Designing an antibody Fv against a DegV protein

The target is the DegV domain-containing 15.5 kDa protein of Staphylococcus aureus: MAKQIIVTDSTSDLSHEYLKQHNIHVIPLSLTIDGKSYTDQADISSSEYIDHIENDADVKTSQPPIGRFIETYEQLAQDDVEIISIHLSSGLSGTYNTAVQASHMVDGNITVIDSKSISFGLGYQIKQIVELVLLQSKKI

The starting Fv, with heavy and light chains each numbered sequentially: VH: QVQLVQSGAEVKKPGASVKVSCKASGYTSDYAAAHWVRQAPGQGLEWMGRILVYIGTTKYAPRLQDRVTMTRDTSTSTVYMELSSLRSEDTAVYYCARTDPENEQYWGQGTTVTVSS VL: DVVMTQSPLSLPVTLGQPASISCKSSQSLLRGNNDRYLNWFQQRPGQSPRRLIYETSNRDSGVPDRFSGSGSGTDFTLKISRVEAEDVGVYYCMQRLFFPLTFGQGTRLEIK

Here is the predicted structure of the unmutated complex.
Amino acid sequence: MAKQIIVTDSTSDLSHEYLKQHNIHVIPLSLTIDGKSYTDQADISSSEYIDHIENDADVKTSQPPIGRFIETYEQLAQDDVEIISIHLSSGLSGTYNTAVQASHMVDGNITVIDSKSISFGLGYQIKQIVELVLLQSKKI
Amino acid sequence: QVQLVQSGAEVKKPGASVKVSCKASGYTSDYAAAHWVRQAPGQGLEWMGRILVYIGTTKYAPRLQDRVTMTRDTSTSTVYMELSSLRSEDTAVYYCARTDPENEQYWGQGTTVTVSS
Amino acid sequence: DVVMTQSPLSLPVTLGQPASISCKSSQSLLRGNNDRYLNWFQQRPGQSPRRLIYETSNRDSGVPDRFSGSGSGTDFTLKISRVEAEDVGVYYCMQRLFFPLTFGQGTRLEIK
């Protein structure tokens, strides 16, 4: 019987209460737009971020260092644990690719997902995953 | 290119310990998973354990966990496997292998350890 | 421990002909829709092992395209479309989903 644990990044637009209720682990990132730094979810919304990209702004992300993923995955990886790591679009950040790189080194039950989304879209996908986990728990 | 060079062959008596080194040369990431795999004469492969080079945490095969210790020295790009309380059935070729973040995998040349009374 | 069972254990093949090696896991390696936990290794005579296939079907760098991997759940297959002399050696499957990591017992490929 595998316990599912969700890992994501700070761009999902999910409330702190929701994250805590469902034991969702968040690995934060920050954004730099035309030289100005923002803390994701605190200083800039995902829709504002997309607007800047569509207007050809110089956007840079500060993806989490690979070591943060390695530490998180190693701490969570147990025989009865299923790690579901879902992240903002690989088209917007290196975060997904960094998570994949960490998963190559930490053996075990780790799935890394490119949501191809951010903010509402990422949050929606996380909520769908949570719903599927709850359905599996009820069947048990 | 990345090469893994292991320490030389060893002959040991039962009850002794052996420590095998595996040094990476050429480009390598500080982020690697280093595995140890052994092969007794004429036999298949047995996974012994793994050390994550970056953080130093280990996972060992349960059959060996009381006797095996894996360590690393990041300043020399070297990992070590030490096996204590040696028995004749520990006679094998011991291999190290590294997996990097790009999922490229490299193998050492093997270290023959012979345990004889 | 998860047992990986290979068949055949000895595989004599004529040069240029196909070869197929089966690997069966004592527990399903399927997680969600992913079979990402099965690797294949080759050990040529007198050499260290090398990984050929990772995540069931992906060839490692430098592995010829005559090698292919497939399978799901408990049943996995390594195929060589046209065997060459350099393919002589022992082939192992390995699972990385459950600890400890475990290898199959090996399949010795020989040219008849």
């Amino acid at each position: 019987m595998a316990k599912q644990i969700i890992v994501t990044d700070s761009t999902s637009d999910l409330s702190h209460e929701y994250l805590k209720q469902h034991n969702i682990h968040v690995i934060p990132l920050s954004l730099t737009i035309d030289g100005k730094s923002y803390t994701d979810q605190a200083d800039i919304s995902s829709s504002e971020y997309i607007d800047h990209i569509e207007n050809d702004a110089d956007v840079k992300t500060s993806q989490p260092p690979i070591g943060r993923f390695i530490e998180t995955y190693e701490q969570l990886a147990q025989d009865d644990v299923e790690i579901i790591s879902i992240h903002l679009s690989s088209g917007l950040s290196g975060t997904y690719n960094t998570a994949v790189q960490a998963s190559h080194m930490v053996d075990g039950n780790i799935t890394v997902i490119d949501s191809k989304s951010i903010s509402f879209g990422l949050g929606y996908q996380i909520k769908q995953i949570v719903e599927l986990v709850l359905l599996q728990s009820k069947k048990i | 290119q990345v090469q893994l060079v292991q320490s030389g062959a060893e002959v040991k008596k039962p009850g002794a310990s052996v420590k095998v080194s595996c040094k990476a040369s050429g480009y390598t990431s500080d982020y690697a998973a280093a595995h140890w795999v052994r092969q007794a004469p004429g036999q298949g492969l047995e996974w012994m354990g793994r050390i994550l080079v970056y953080i130093g945490t280990t996972k060992y095969a349960p059959r060996l966990q009381d006797r095996v210790t894996m360590t690393r020295d990041t300043s020399t790009s070297t990992v070590y496997m030490e096996l204590s309380s040696l028995r004749s059935e520990d006679t094998a070729v011991y291999y190290c292998a590294r997996t990097d973040p790009e999922n490229e995998q490299y193998w050492g040349q093997g270290t023959t350890v012979t345990v004889s009374s | 421990d998860v047992v990986m069972t290979q068949s055949p254990l000895s595989l004599p093949v004529t040069l240029g002909q196909p070869a197929s090696i089966s690997c069966k896991s004592s527990q399903s390696l399927l997680r969600g829709n992913n079979d990402r936990y099965l690797n294949w290794f080759q050990q040529r005579p007198g050499q260290s092992p090398r990984r050929l296939i990772y995540e069931t079907s992906n060839r490692d760098s430098g592995v010829p395209d005559r090698f292919s991997g497939s399978g799901s759940g408990t049943d996995f297959t390594l195929k060589i479309s046209r065997v060459e002399a350099e393919d002589v050696g022992v082939y192992y499957c390995m699972q990385r989903l459950f600890f400890p990591l475990t290898f199959g017992q090996g399949t010795r490929l020989e040219i008849k």

All structures and mutation effects here are computed predictions, not measurements.

Q: Round 1. Heavy Ala33 rests against target Met105. Heavy Ala33→Ile would impair predicted recognition. True?

A: True, and severely. The variant has no reliable bound pose and is dropped. There is probably too little room for a larger, branched side chain.

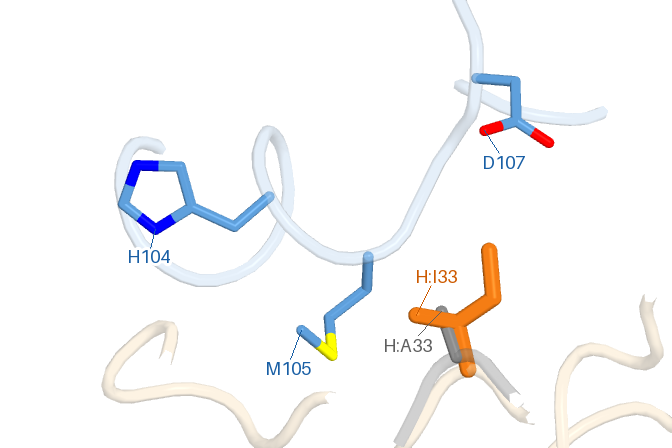
Heavy Ala33→Ile with target His104, Met105 and Asp107 (old side chain gray, new orange, target blue). The close-ups each come from a single predicted structure, whose polar contacts are dashed; some don't hold up in repeat predictions, and the text doesn't count them.

Q: Round 2. Light Asn34 grazes target Thr111. Does light Asn34→Thr lose or gain predicted affinity?

A: Neither, so the parent sequence stays. Threonine makes no stable target contact, and the marginal original contact apparently matters little.

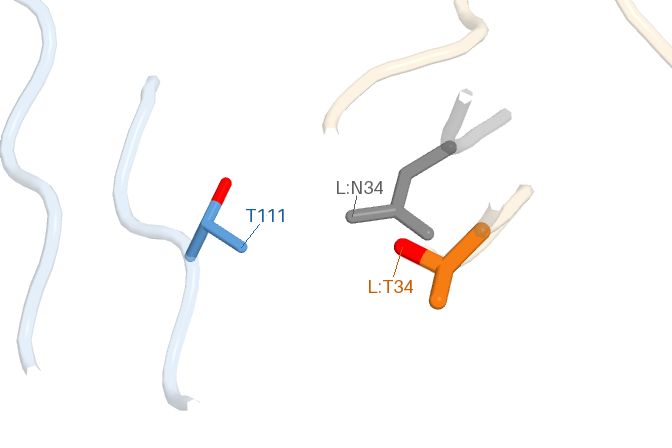
Light Asn34→Thr with target Thr111.

Q: Round 3. Light Phe99 and Leu101 lie against target Asp107, and the Phe99 backbone hydrogen-bonds to target Asp79. Heavy Gln105 has no stable contact. Would heavy Gln105→Asp/light Phe99→Thr/light Leu101→Arg hurt binding?

A: No, it is predicted to help, and this becomes the parent sequence. Light Arg101 forms a salt bridge with target Asp107, light Thr99 keeps the backbone bond, and heavy Asp105 remains unengaged. Giving a carboxylate a positive partner in place of hydrophobic neighbours plausibly helps, though this round cannot apportion credit.

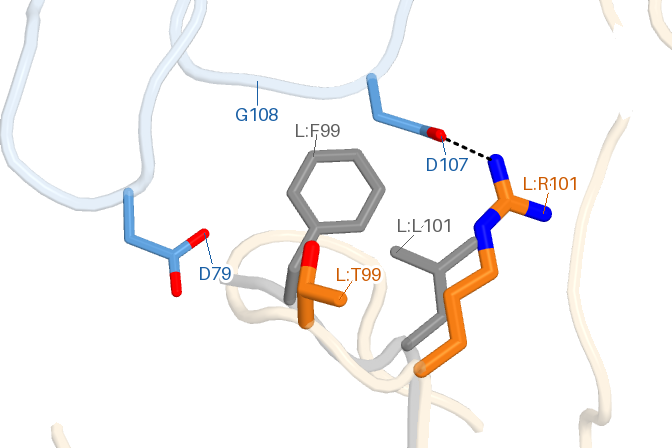
Light Phe99→Thr/Leu101→Arg with target Asp79, Asp107 and Gly108.

Q: Round 4. Light Pro100 has no lasting contact with the target. Is light Pro100→Ser a help, a hindrance, or neither?

A: A predicted help, and it is carried forward. Serine makes no lasting contact either, but heavy Lys59 and light Tyr37 gain hydrogen bonds to the target backbone at Ala77 and Ile110, respectively. Removing proline's rigid ring may let the loops settle better.

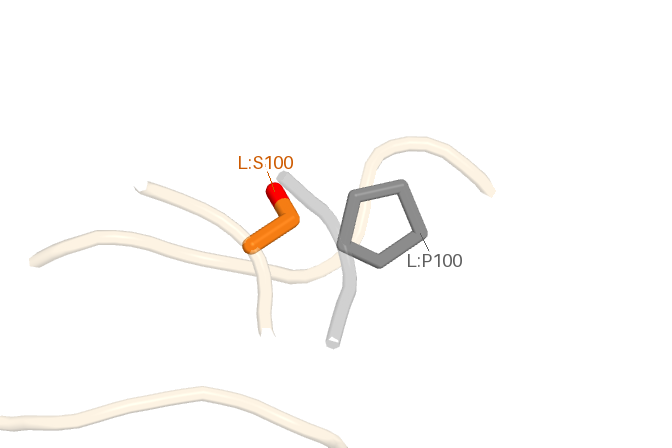
Light Pro100→Ser, with no target residue close enough to draw.

Q: Round 5. Heavy Tyr54 leans on target Gly67, and heavy Asp100 skims target His104 and Met105. Light Leu97 lies against target Asn109, their backbones hydrogen-bonded. Consider heavy Tyr54→Thr/heavy Asp100→Thr/light Leu97→Gly. Does it raise, lower, or preserve predicted binding?

A: It preserves it, and the parent sequence stands. Heavy Thr54 loses contact, heavy Thr100 remains marginal, and light Gly97 only brushes target Gly108 and Asn109. New hydrogen bonds from light Asn34 to target Thr111 and light Tyr37 to target Asn109 may compensate.

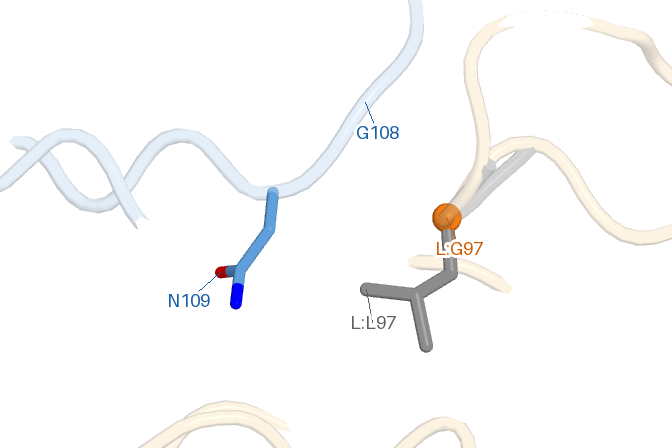
Light Leu97→Gly with target Gly108 and Asn109.

Q: Round 6. Heavy Tyr54 sits against target Gly67. Heavy Tyr54→Val would impair predicted recognition. True?

A: True, so it is discarded. Valine makes no steady contact. Glycine leaves a flat patch on the target helix, which a long aromatic side chain probably covers better than a short one. The accompanying mutations in round 5 may have masked a similar cost.

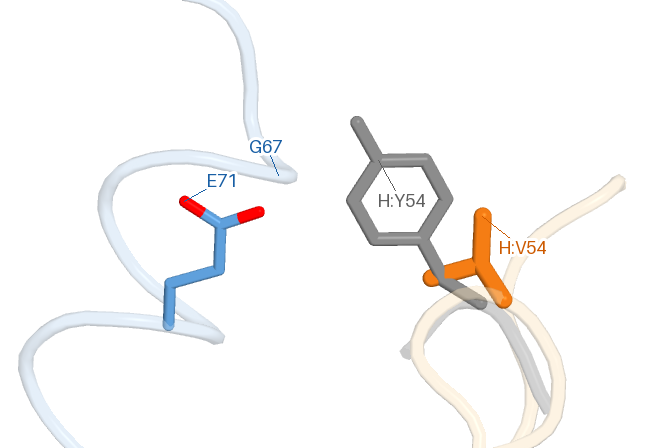
Heavy Tyr54→Val with target Gly67 and Glu71.

Q: Round 7. Heavy Val53 has no stable target contact. Does heavy Val53→Leu lose or gain predicted affinity?

A: Neither, and it is not kept. Leucine is equally unengaged, which probably explains why this conservative swap is tolerated.

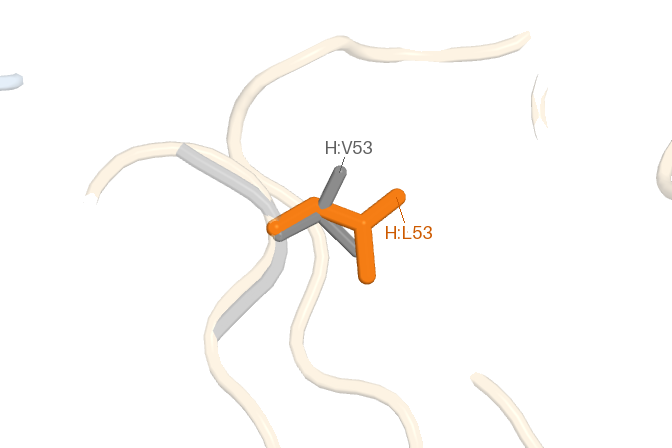
Heavy Val53→Leu, with no target residue close enough to draw.

Q: Round 8. Light Thr99 nestles against target Ala77 and Gln78 and hydrogen-bonds to target Asp79 through both backbone and side chain. Would light Thr99→Leu hurt binding?

A: No real effect is predicted, so threonine stays. Leucine keeps the backbone bond and touches target Ala77, Gln78, Asp79 and Asp107. Broader packing may repay the loss of the hydroxyl's bond.

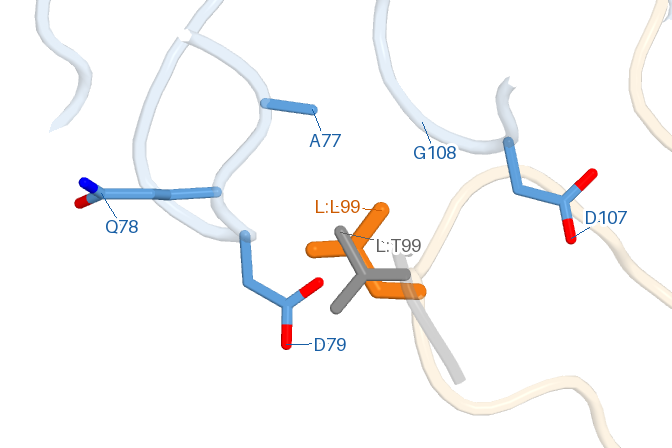
Light Thr99→Leu with target Ala77, Gln78, Asp79, Asp107 and Gly108.

Q: Round 9. Heavy Tyr54 covers target Gly67, heavy Thr58 grazes target Glu74, and heavy Lys59 hydrogen-bonds to the backbone of target Ala77. What is the verdict on heavy Tyr54→Ser/Thr58→Asn/Lys59→Ile: help, hindrance, or neither?

A: A large predicted hindrance, and it is rejected. Heavy Ser54 only brushes target Ile70, heavy Asn58 stays marginal, and heavy Ile59 loses contact. Giving up both the ring and the amine may loosen this loop's hold, although the individual costs cannot be separated.

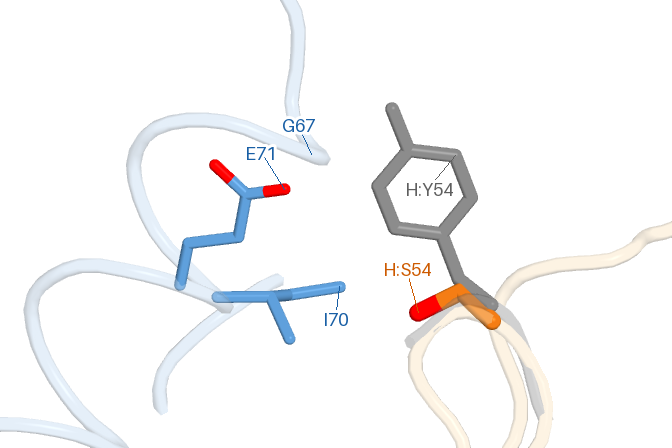
Heavy Tyr54→Ser with target Gly67, Ile70 and Glu71.

Q: Round 10. Light Thr99 touches target Ala77 and Gln78 and bonds to target Asp79. Consider light Thr99→Phe, which restores the starting residue. Does it raise, lower, or preserve predicted binding?

A: It lowers it, so the parent sequence stands. Phenylalanine spreads across target Ala77, Gln78, Asp79, Asp107 and Gly108, but the hydrogen bonds to Asp79 disappear. A rigid ring probably fits these polar loops poorly, despite touching more of them.

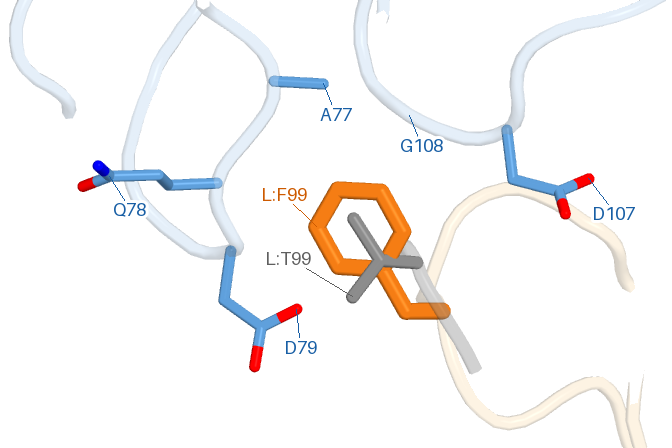
Light Thr99→Phe with target Ala77, Gln78, Asp79, Asp107 and Gly108.

Q: Round 11. Heavy Leu52 contacts target Glu74 and Met105, light Arg31 lies along target Asn109, and light Tyr37 hydrogen-bonds to the backbone of target Ile110. Heavy Leu52→Phe/light Arg31→Ser/light Tyr37→Leu would impair predicted recognition. True?

A: Not true; modelled recognition stays steady, and the parent sequence is retained. Heavy Phe52 additionally reaches target Ile70 and Val106, light Ser31 hydrogen-bonds to target Glu82 and Asn109, and light Leu37 meets target Gly108 and Asn109. Heavy Tyr31 and Tyr54 lose packing, so gains and losses may cancel.

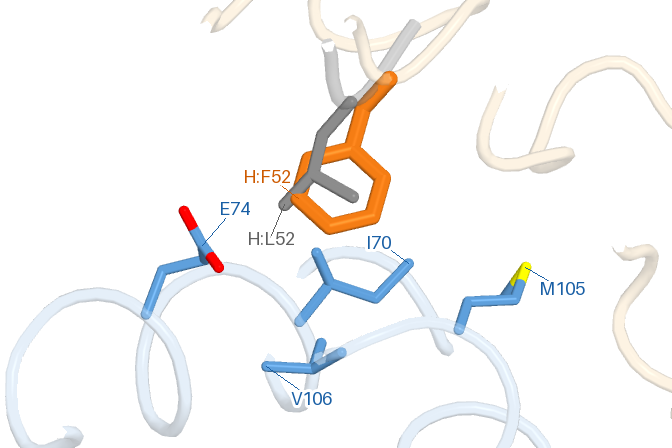
Heavy Leu52→Phe with target Ile70, Glu74, Met105 and Val106.

Q: Round 12. Light Thr99 rests on target Ala77 and Gln78 while bonding to target Asp79. Does light Thr99→Tyr lose or gain affinity?

A: It loses predicted affinity and is set aside. Tyrosine keeps the backbone bond and touches target Asp107, but gives up threonine's other contacts. Since leucine is tolerated and both aromatics fare worse, ring bulk is a likelier cause than any single missing hydrogen bond.

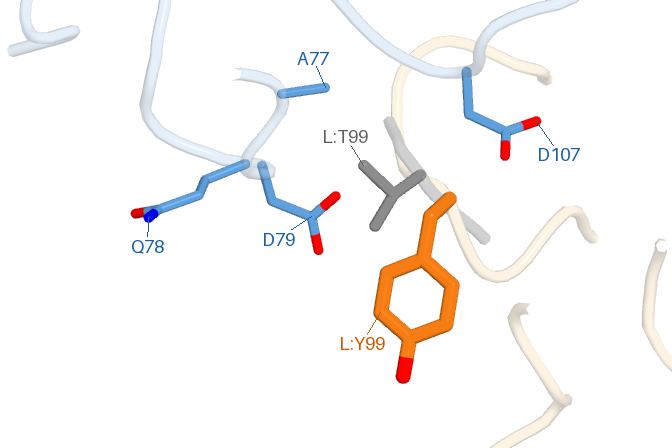
Light Thr99→Tyr with target Ala77, Gln78, Asp79 and Asp107.

Q: Round 13. Light Arg36 just reaches target Ser103 and Val112. Would light Arg36→Asp hurt binding?

A: No, it is predicted to help slightly, and it joins the parent sequence. Aspartate makes no steady contact itself. However, light Arg31 replaces light Tyr37 in bonding to the backbone of target Ile110, and the light Gly32 backbone bonds to target Thr111. The charge reversal may reposition this loop along the target strand.

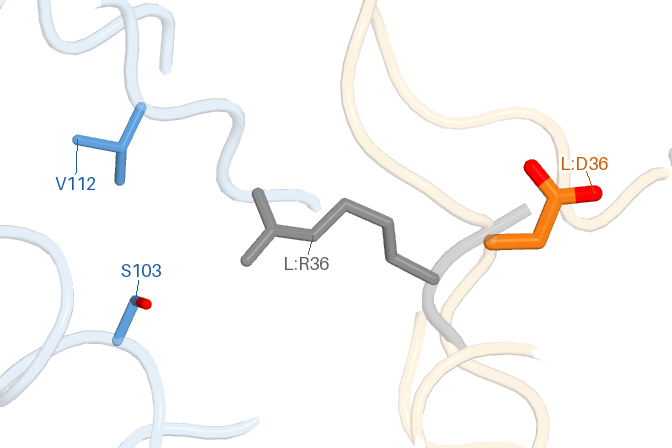
Light Arg36→Asp with target Ser103 and Val112.

Q: Round 14. Heavy Pro101 fits against target Ile66, Gln101 and Met105, and its backbone hydrogen-bonds to target His104. Is heavy Pro101→Trp a help, a hindrance, or neither?

A: Neither, by prediction, so proline stays. Tryptophan still touches target Gln101 and Met105 but loses the other interactions. The contacts do not explain why this costs so little.

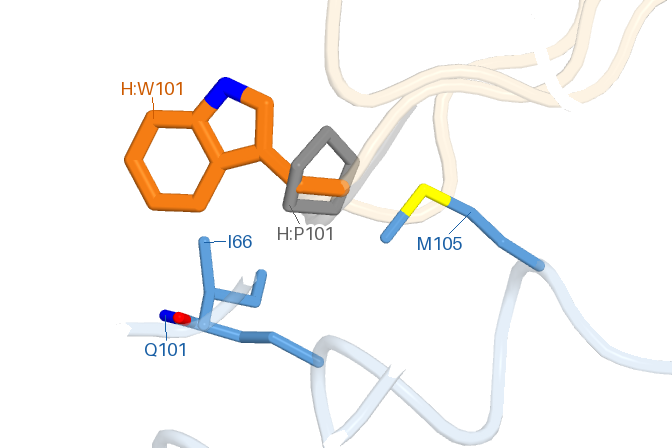
Heavy Pro101→Trp with target Ile66, Gln101 and Met105.

The best design carries heavy Gln105→Asp and light Arg36→Asp/Phe99→Thr/Pro100→Ser/Leu101→Arg. Its interface is confidently modelled, and it is predicted to bind far better than the start.

Its sequence is: VH: QVQLVQSGAEVKKPGASVKVSCKASGYTSDYAAAHWVRQAPGQGLEWMGRILVYIGTTKYAPRLQDRVTMTRDTSTSTVYMELSSLRSEDTAVYYCARTDPENEDYWGQGTTVTVSS VL: DVVMTQSPLSLPVTLGQPASISCKSSQSLLRGNNDDYLNWFQQRPGQSPRRLIYETSNRDSGVPDRFSGSGSGTDFTLKISRVEAEDVGVYYCMQRLFTSRTFGQGTRLEIK

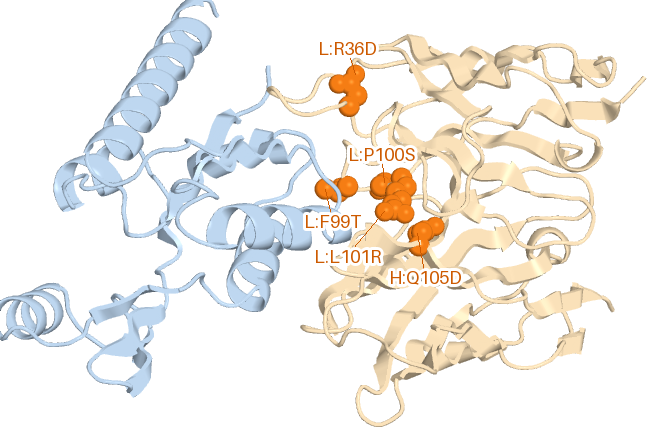
The final complex, with the target pale blue, the binder pale orange and the mutated side chains as orange spheres.

On the heavy chain, the predictions favor close packing over the target's helices. Heavy Tyr31, Ala33, Leu52, Ile55 and Pro101 together cover target Ile66, Ile70 and Met105. Heavy position 33 appears to need a small residue, while heavy position 54 favors tyrosine against target Gly67. Alongside, heavy Arg50 and Thr57 supply a salt bridge and a hydrogen bond to target Glu74, though neither was varied.

On the light chain, the predictions favor designs with Arg96 and Arg101 paired to target Asp107, and threonine or leucine at light position 99 beside target Asp79. Light Arg31, Gly32, Asn34 and Leu97 hydrogen-bond along target Asn109 to Val112. Light Ser100 and, slightly, Asp36 improve predicted binding without steady contacts of their own, probably by shaping their loops.

The predictions argue against branched bulk at heavy position 33, shortening heavy Tyr54 without compensation, and aromatic rings at light position 99.